# Fitting an antibody to a charged, loop-rich site

How does an antibody grip a surface made largely of loops, where acidic side chains mingle with arginines and hydrophobic patches? Covering a charged group strips away its water, so a binder must repay that cost with well-placed partners while also matching the local shape. The target that poses this problem is a KTSC domain-containing protein from Parachlamydiales.

Target sequence: MNKFRITIASLPDRENLVAEVFYEGVQWIEISHEVKEMVIQFYSHPSNRYWEFPLDEALNVLEKAKEKMIALGPKSPIPIDERF

The starting antibody Fv: VH: EVQLVESGGGLVQPGGSLRLSCAASGFTVYYRRIHWVRQAPGKGLEWVASILLRYGITSYADSVKGRFTISADTSKNTAYLQMNSLRAEDTAVYYCARKPLSKGPLGLRRALAYWGQGTLVTVSS VL: DIQMTQSPSSLSASVGDRVTITCRASQSVYRNRLAWYQQKPGKAPKLLIYSADYLLSGVPSRFSGSRSGTDFTLTISSLQPEDFATYYCQQGNTYTLYTFGQGTKVELK

Backbone model:
């Protein structure tokens, strides 16, 4: 069973929805789309000095999380006119 | 150019209701999350609620859940805080606030750069 | 929830003094999620510093921020008359709210 979980969340400090990725209930990353390009933030492991995953499982979950963010479509980007 | 102007504060008895307004200019409330933050007299800042209208998402602090309702009206470019079942501990200056523009460093976008002048709510017998 | 504890609660200082305010988090806080605000009586808070140590444009260079573990520090290198105010730290390390420290009042000695 895959130990990764992807959640779409509305965070108080974000304008747009984010994708959160958890490993065994501990958050690993947040993907956000507040500017033109999507941005990924990697969280430090709370107990260990590093994260350790099977490579292909980690790559697969990142691609799935990106796909979920792309699928949010027109509700994600803030119109360019609002940025100025 | 971004401006937030609160109104609707006043004196109300415990158990009463009051609706605050946050009139916005320089941006469209549909696209930007609006926050309410309050400050009791002589006390620190407490986040109260937020609304992200385009997704229909609202969030509340535990201290106000079930009593306060945040909403917004795109045609008036205004956010609202409906406060019901008011208690003495709800006495505070209520500010509406917003994070900076969507461009910029992520740390800056996690802060509240735009604040209104505040509106005082006094809950007293 | 993450608790933010500021110290001292208040301090008295003279113009020209070096002033240091500390904010301690009950849990680890990423530096990019820590901000400092200044508030004068009757006014809304004003953002000074973001990401623990980056000054907002237009903020005087006498203000600086730093981090050591779960302790974050705001320093005013040479206090000016307009710096008498209350200072708050703010963080958001979880899904929930902006959490503010209880404030530090800087008063004229």
């Amino acid at each position: 069973m895959n130990k990764f979980r992807i959640t779409i969340a509305s965070l108080p400090d974000r304008e747009n929805l984010v994708a959160e990725v958890f490993y065994e209930g501990v958050q690993w990353i947040e993907i956000s789309h507040e500017v033109k390009e999507m941005v990924i933030q990697f969280y430090s492991h709370p107990s260990n000095r590093y994260w350790e995953f099977p490579l292909d499982e980690a790559l697969n979950v990142l691609e799935k999380a990106k796909e979920k963010m792309i699928a949010l479509g027109p509700k994600s980007p803030i119109p360019i006119d609002e940025r100025f | 150019e971004v401006q937030l102007v609160e109104s609707g504060g006043g004196l109300v008895q415990p158990g009463g209701s009051l609706r605050l307004s946050c009139a916005a200019s320089g941006f469209t409330v549909y696209y930007r999350r609006i926050h309410w933050v309050r400050q009791a007299p002589g006390k620190g800042l407490e986040w109260v609620a937020s609304i992200l209208l385009r997704y229909g998402i609202t969030s509340y602090a535990d201290s106000v859940k079930g009593r306060f309702t945040i909403s917004a009206d795109t045609s008036k470019n205004t956010a609202y805080l409906q406060m019901n079942s008011l208690r003495a501990e709800d006495t505070a200056v209520y500010y509406c606030a917003r994070k900076p523009l969507s461009k910029g460093p992520l740390g800056l976008r996690r802060a509240l750069a735009y604040w209104g002048q505040g509106t005082l709510v006094t809950v007293s017998s | 929830d993450i608790q933010m504890t500021q110290s001292p609660s208040s301090l008295s200082a003279s113009v020209g003094d070096r002033v240091t305010i500390t904010c301690r988090a009950s849990q680890s806080v990423y530096r990019n999620r820590l901000a400092w605000y200044q508030q004068k009586p009757g006014k809304a808070p004003k953002l000074l510093i973001y990401s623990a140590d980056y000054l907002l444009s237009g903020v005087p260079s006498r203000f600086s921020g730093s981090r050591s573990g779960t302790d974050f520090t705001l320093t005013i290198s040479s206090l000016q008359p307009e710096d008498f105010a209350t200072y708050y730290c703010q963080q958001g390390n979880t899904y929930t709210l902006y959490t503010f420290g209880q404030g530090t009042k800087v008063e004229l000695k």

All structures and outcomes here come from computational prediction, and none has been measured experimentally. Numbering runs sequentially along each chain and follows no antibody scheme. Binder residues are marked VH (heavy chain) or VL (light chain). Each design applies swaps to the baseline, the best design so far, and is compared with it.

## 1. What do VH K99D, L106I and R109I do?

Together they are expected to reduce affinity, so the starting sequence remains the baseline. In CDR-H3, they reverse one positive charge, remove another and change the branching of a leucine. Neither the starting antibody nor this design can be placed reliably on the target, so contacts cannot explain the result.

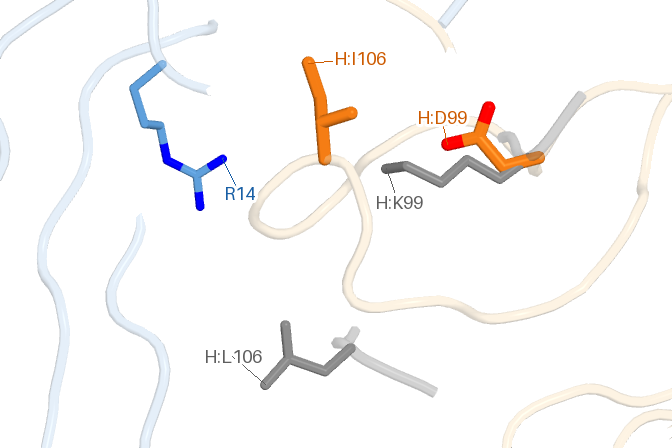
VH K99D and L106I near target Arg14, with the old binder overlaid on the new pose, old side chains in gray, new ones in orange and the target in blue. Throughout, dashed lines are the polar contacts of just the one model drawn; a bond that most other predictions lack is treated as absent in the text.

## 2. How does VH L101N fare with VL Y98I?

The pair is expected to reduce affinity and is dropped. CDR-H3 trades a hydrophobic side chain for a polar amide, while CDR-L3 loses an aromatic ring and its hydroxyl. With the pose uncertain before and after, the cause stays open.

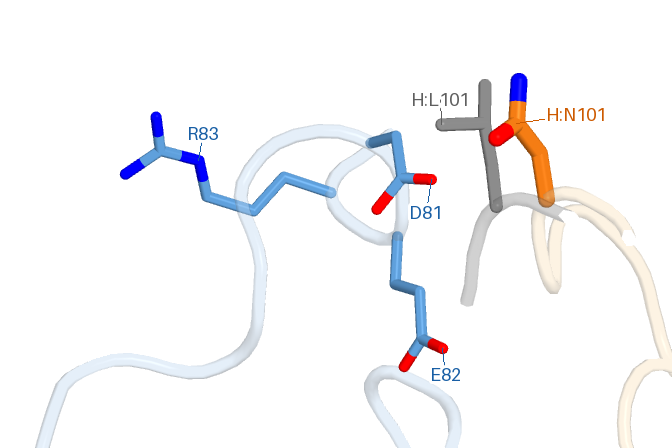
VH L101N beside target Asp81, Glu82 and Arg83.

## 3. What happens with VH R54P and Y55F?

These swaps are also expected to reduce affinity, and neither is kept. Both take hydrogen-bonding groups out of CDR-H2, and proline restricts the backbone as well. Either change might matter, but there is no dependable pose to check this against.

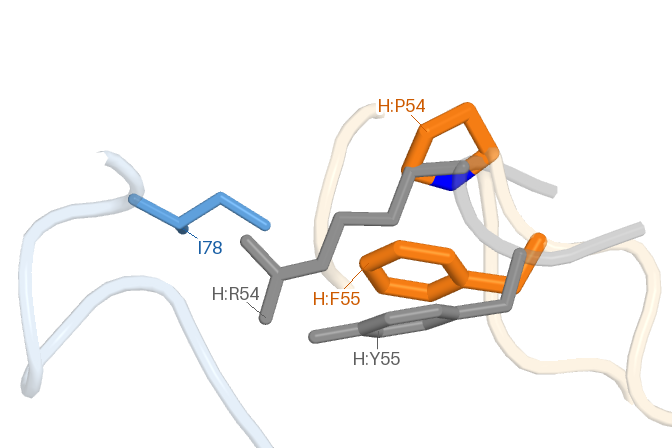
VH R54P and Y55F near target Ile78, with the old binder overlaid on the new pose.

## 4. Do VH I57M, L101V and R110K make a difference?

They are expected to reduce affinity, and the baseline stands. The chemistry changes little: position 57 in CDR-H2 and position 101 in CDR-H3 stay hydrophobic, and position 110 in CDR-H3 stays positive. Side-chain shape and reach do change, although the unsettled pose leaves their role unknown.

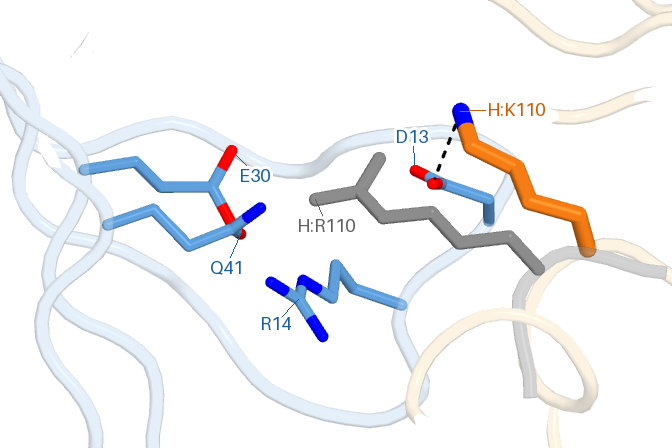
VH R110K among target Asp13, Arg14, Glu30 and Gln41.

## 5. What comes of VH R110N with VL Y98L?

Reduced affinity is expected, so the design is set aside. It removes a positive charge from CDR-H3 and replaces a CDR-L3 tyrosine with an aliphatic residue. Again there are no trustworthy contacts to interpret.

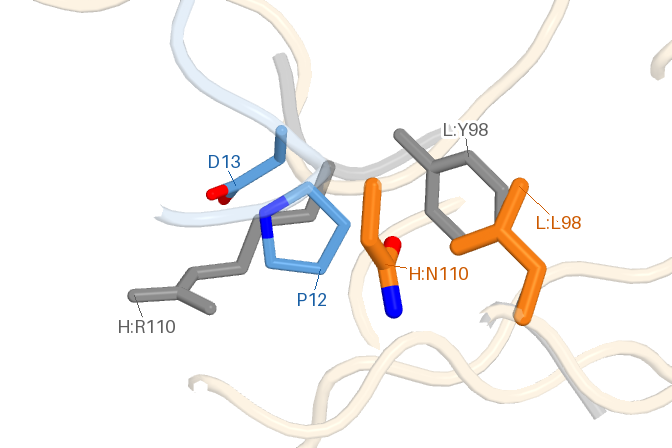
VH R110N and VL Y98L near target Pro12 and Asp13, with the old binder overlaid on the new pose.

## 6. What is the effect of VH K99L and R109G?

This pair is expected to enhance affinity and becomes the baseline. The antibody now takes a well-defined pose, in which VH Leu99 of CDR-H3 rests against target Asp13, Arg14 and Glu15, while VH Gly109 just grazes the first two.

Why might leucine suit three charged neighbours? Their backbone and the carbon portions of their side chains still offer a surface for packing. Removing two positive charges may also ease the approach to target Arg14, and glycine may give the loop room. Since the swaps arrive together, neither can claim the gain alone.

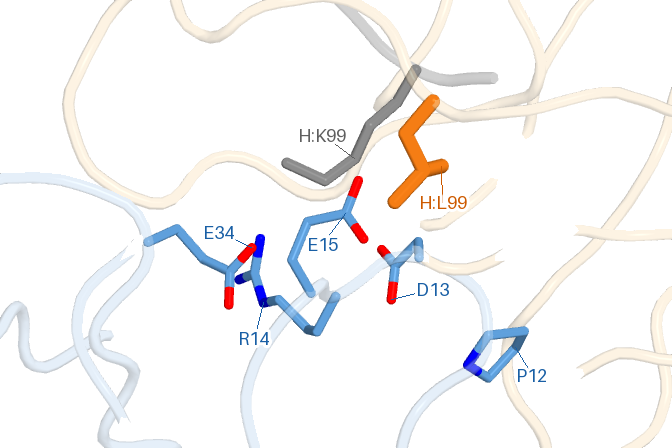
VH K99L with target Pro12, Asp13, Arg14, Glu15 and Glu34.

## 7. Where does VH L101P lead, combined with VL V29I and Y30R?

The combination is expected to enhance affinity, and all three swaps carry forward. In CDR-L1, VL Tyr30 only brushes target Tyr43, whereas its arginine replacement lies against that ring and hydrogen-bonds to the backbone of target Gln27 and Ser44. Arginine's long stem and donor-rich tip suit this double task.

VL position 29 has no lasting contact either way, and the faint contact at VH position 101 shifts from target Asp81 to Glu82. Elsewhere, VH Ser102 gains a hydrogen bond to the target Glu34 backbone and VL Tyr98 meets target Asp13, while VH Tyr55 loses its packing against target Asn16 and Lys75. The arginine is a plausible contributor, but so is a loop stiffened by proline.

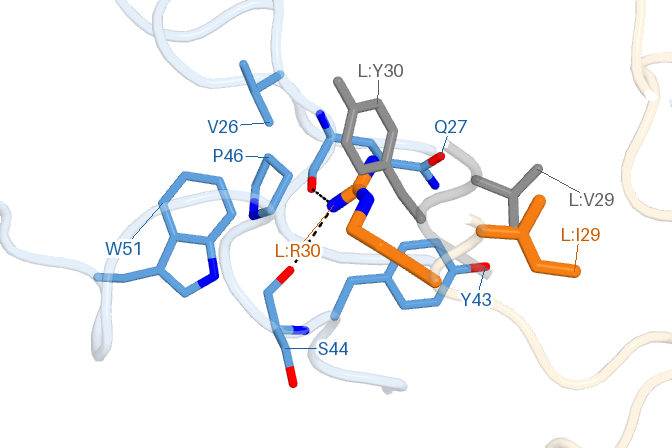
VL V29I and Y30R near target Gln27, Tyr43, Ser44 and their neighbours.

## 8. How do VL R31G and T94S play out?

Enhanced affinity is expected, making this design the baseline. The local contacts do not explain why. In CDR-L1, VL Arg31 hydrogen-bonds to target Gln27 and leans on Tyr43, and glycine keeps only a light touch on that ring. In CDR-L3, VL Ser94 skims target Pro12, where threonine has no steady contact.

VL Arg30 also loses both hydrogen bonds to the target backbone, and VL Tyr98 leaves target Asp13. In return, VH Tyr55 regains target Asn16, and the VH Arg110 backbone bonds to target Asp13, although its positive side chain comes close to target Arg14. Perhaps the smaller residues let the whole antibody settle more favorably.

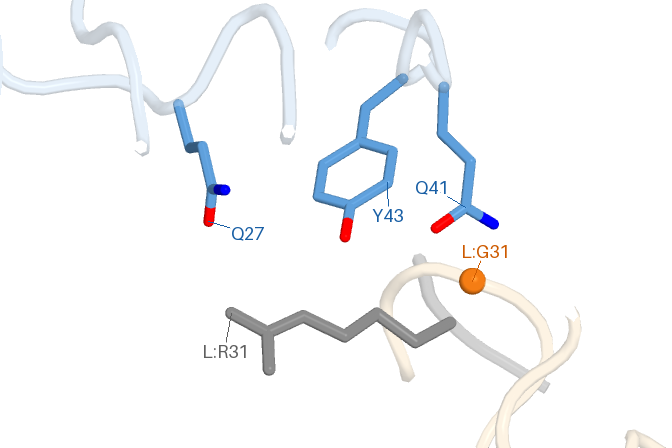
VL R31G beside target Gln27, Gln41 and Tyr43.

## 9. What about VH L52Y and VL S94M?

They are expected to reduce affinity sharply and are discarded. In the baseline, VH Leu52 of CDR-H2 sits against target Glu15, and VL Ser94 lies at the edge of target Pro12. With both enlarged, no reliable pose remains. Crowding around this target loop is a reasonable guess, and either swap could be responsible.

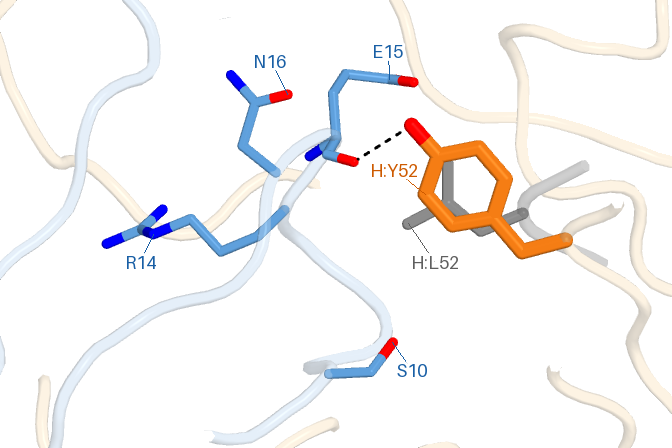
VH L52Y with target Ser10, Arg14, Glu15 and Asn16.

## 10. What follows from VH Y31D and L99Y with VL Y95F?

A large reduction in affinity is expected, so the baseline holds. All three positions supply packing beforehand: VH Tyr31 of CDR-H1 against target Ser76, Pro77 and Ile78, VH Leu99 against target Asp13 through Glu15, and VL Tyr95 of CDR-L3 against target Ala9. Afterward the pose is uncertain. Aspartate may be a poor substitute for a broad ring, and tyrosine may overfill the leucine's space, but these effects cannot be separated from that of the lost VL hydroxyl.

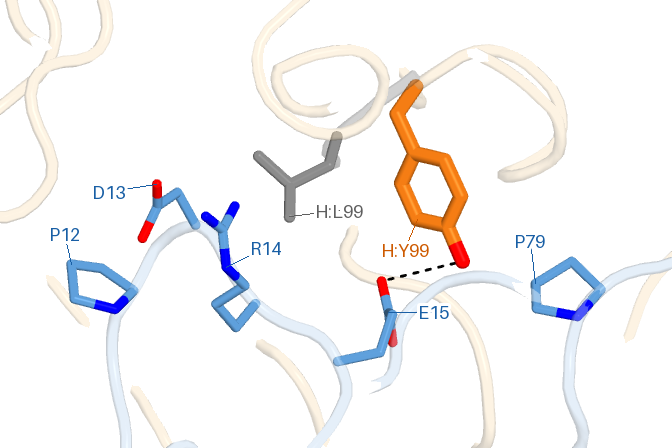
VH L99Y with target Pro12, Asp13, Arg14, Glu15 and Pro79.

## 11. How does the antibody respond to VH L99R and L106M?

The swaps are expected to reduce affinity greatly, and neither is adopted. In the baseline, VH Leu99 covers target Asp13 through Glu15, while VH Leu106 makes hydrophobic contact with target Val35 and Val39. The new design has no clear pose. Despite the acids nearby, arginine may be repelled by target Arg14 or simply be too long, and flexible methionine may fit the valines less well.

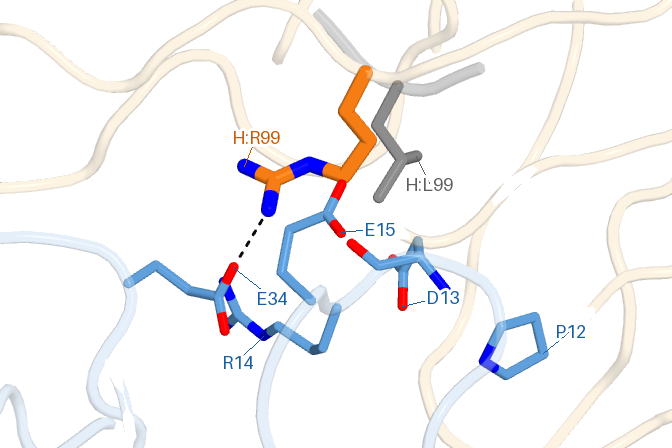
VH L99R among target Pro12, Asp13, Arg14, Glu15 and Glu34.

## 12. What do VH T28N and R33K do alongside VL Y98V?

Affinity is expected to stay about the same, and the baseline is retained. In CDR-H1, VH position 28 has no steady contact in either form. VH Lys33 preserves the arginine's hydrogen bonds to target Ser10, to the backbone of Leu11 and Arg14, and from its own backbone to Glu15, but loses the packing against Pro12. VL Val98 still presses on target Pro12, without tyrosine's hydrogen bond to its backbone.

VH His35 loses its bond to that backbone too. CDR-H2 exchanges packing against target Glu15 and Asn16 for Leu17 and Leu72, which may offset the losses.

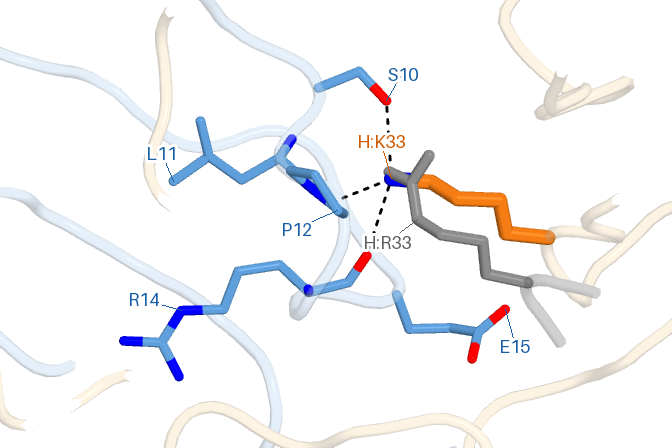
VH R33K with target Ser10, Leu11, Pro12, Arg14 and Glu15.

## 13. What does VL L97G do by itself?

It is expected to enhance affinity and joins the baseline. Leucine and glycine at this CDR-L3 position both make only glancing contact with target Pro12, so direct packing does not account for the gain. The new interaction is on the other chain, where VH Arg54 hydrogen-bonds to the backbone of target Ser76. Less bulk or a freer backbone may allow an adjustment that spreads across the interface.

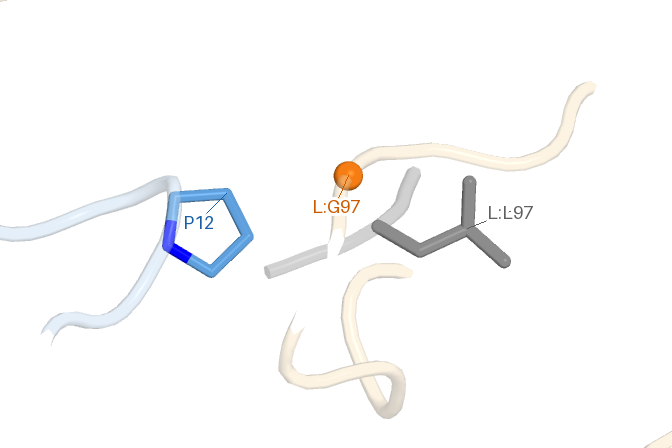
VL L97G beside target Pro12.

## 14. How do VH L108T and VL G97S fare?

This design is expected to reduce affinity and is not carried forward. VH position 108 in CDR-H3 keeps its backbone hydrogen bond to target Arg14, while VL Ser97 loses glycine's light contact with target Pro12. VH Arg32 gains a salt bridge to target Asp81, but VH Tyr31 and Arg54 lose hold of target Ser76, and the VH Arg110 backbone releases target Asp13. Those indirect losses may outweigh the new charge pair.

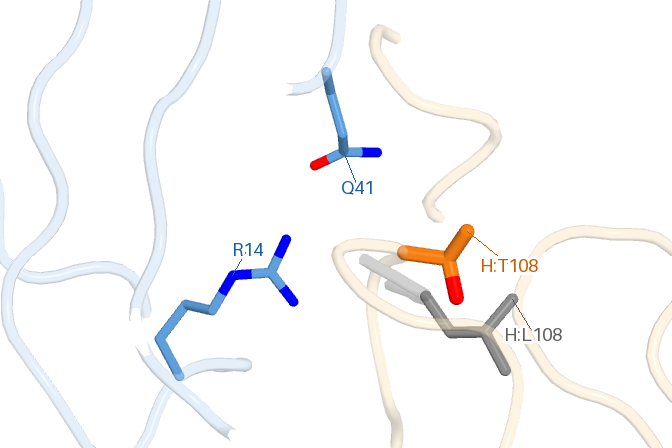
VH L108T near target Arg14 and Gln41.

## 15. What happens when VH F27T accompanies VL Y98V?

The two are expected to reduce affinity, leaving the baseline in place. Unlike phenylalanine, VH Thr27 in CDR-H1 engages the target, hydrogen-bonding to Glu82, which also forms a salt bridge with VH Arg32. Meanwhile, hydrogen bonds to the target backbone disappear: from VL position 98 to Pro12, from VH Arg54 to Ser76 and from VH Arg110 to Asp13. The trade appears unfavorable, although the same valine is tolerated in design 12 and cannot be singled out.

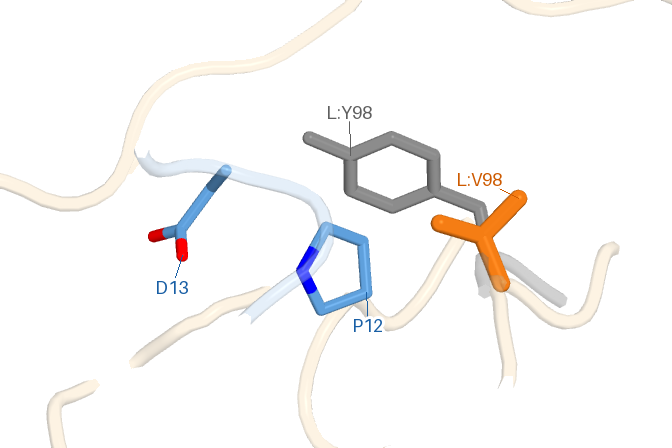
VL Y98V beside target Pro12 and Asp13.

## 16. What results from VH G107R with VL S94T and G97A?

They are expected to reduce affinity by a wide margin and are rejected. The backbone of VH Gly107 in CDR-H3 hydrogen-bonds to target Arg14 and Gln41, and arginine keeps only the bond to Arg14. Its neighbour VH Leu108 loses its own bond to target Arg14 and gains packing against Gln41. Both VL positions still just skim target Pro12.

VH Arg32 and Arg98 form salt bridges with target Glu82, while target Glu15 loses its salt bridge with VH Arg32 and its backbone bond with VH Arg54. Replacing two glycines may distort the loops and pull the antibody out of register.

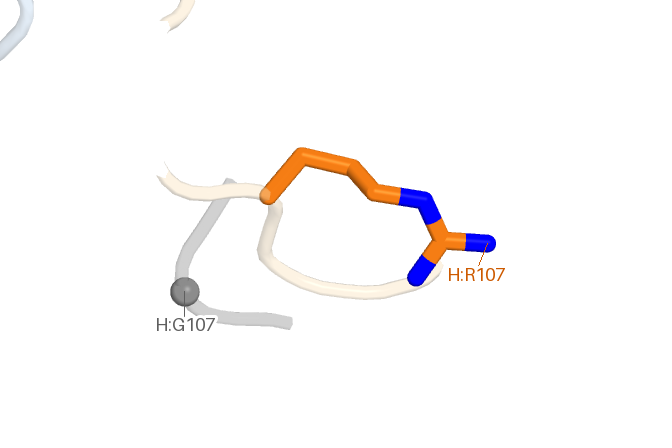
VH G107R, with the old binder overlaid on the new pose and no target residue near enough to draw.

## Which design comes out ahead?

Design 13 does, and it is expected to enhance affinity greatly over the start, with a confidently predicted interface. It carries VH K99L, L101P and R109G, together with VL V29I, Y30R, R31G, T94S and L97G.

Final sequence: VH: EVQLVESGGGLVQPGGSLRLSCAASGFTVYYRRIHWVRQAPGKGLEWVASILLRYGITSYADSVKGRFTISADTSKNTAYLQMNSLRAEDTAVYYCARLPPSKGPLGLGRALAYWGQGTLVTVSS VL: DIQMTQSPSSLSASVGDRVTITCRASQSIRGNRLAWYQQKPGKAPKLLIYSADYLLSGVPSRFSGSRSGTDFTLTISSLQPEDFATYYCQQGNSYTGYTFGQGTKVELK

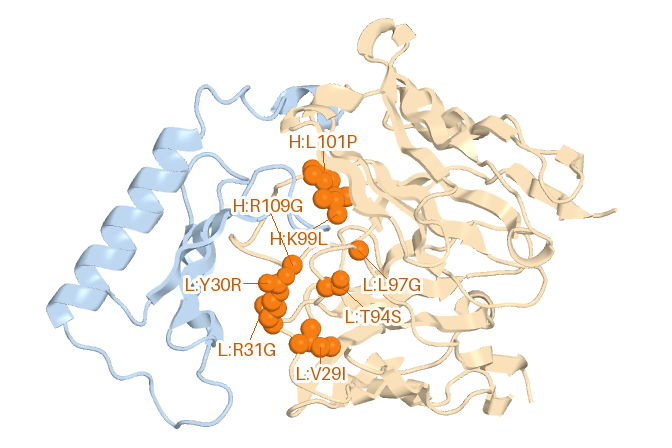
The whole final complex, with the target in pale blue, the binder in pale orange and side chains that differ from the start as orange spheres.

## What does this target want from a binder?

The predictions favor a binder that surrounds the target loop from Ser10 to Leu17, pairing its acids and hydrogen-bonding to its backbone. VH Arg32 and Arg110 form salt bridges with target Glu15, and VL Arg33 with target Asp13 and Glu30. VH Arg33, His35 and Arg54, along with VL Tyr98, supply donors to the loop's backbone, and lysine can make similar bonds at VH position 33.

For packing, they favor medium-sized hydrophobic residues: VH Leu99 and Leu52 against that loop, and VH Leu106 against target Val35 and Val39. Tyrosines cover the flanks, with VH Tyr31 on target Ser76 and Pro79, VH Tyr55 on target Asn16 and Leu17, and VL Tyr95 on target Ala9, Leu11 and Glu20. The long, positive VL Arg30 reaches target Glu20, Gln27 and Tyr43.

Small residues appear to help these contacts fit together. The evidence is clearest for VL Gly97, while that for VL Gly31 and Ser94 and for VH Gly107 and Gly109 comes from combined swaps. With the same caution, the predictions argue against charge or an aromatic ring at VH position 99, extra bulk at VH positions 52 and 107 or VL position 94, and new salt bridges to target Asp81 or Glu82 that come at the expense of bonds to the central loop.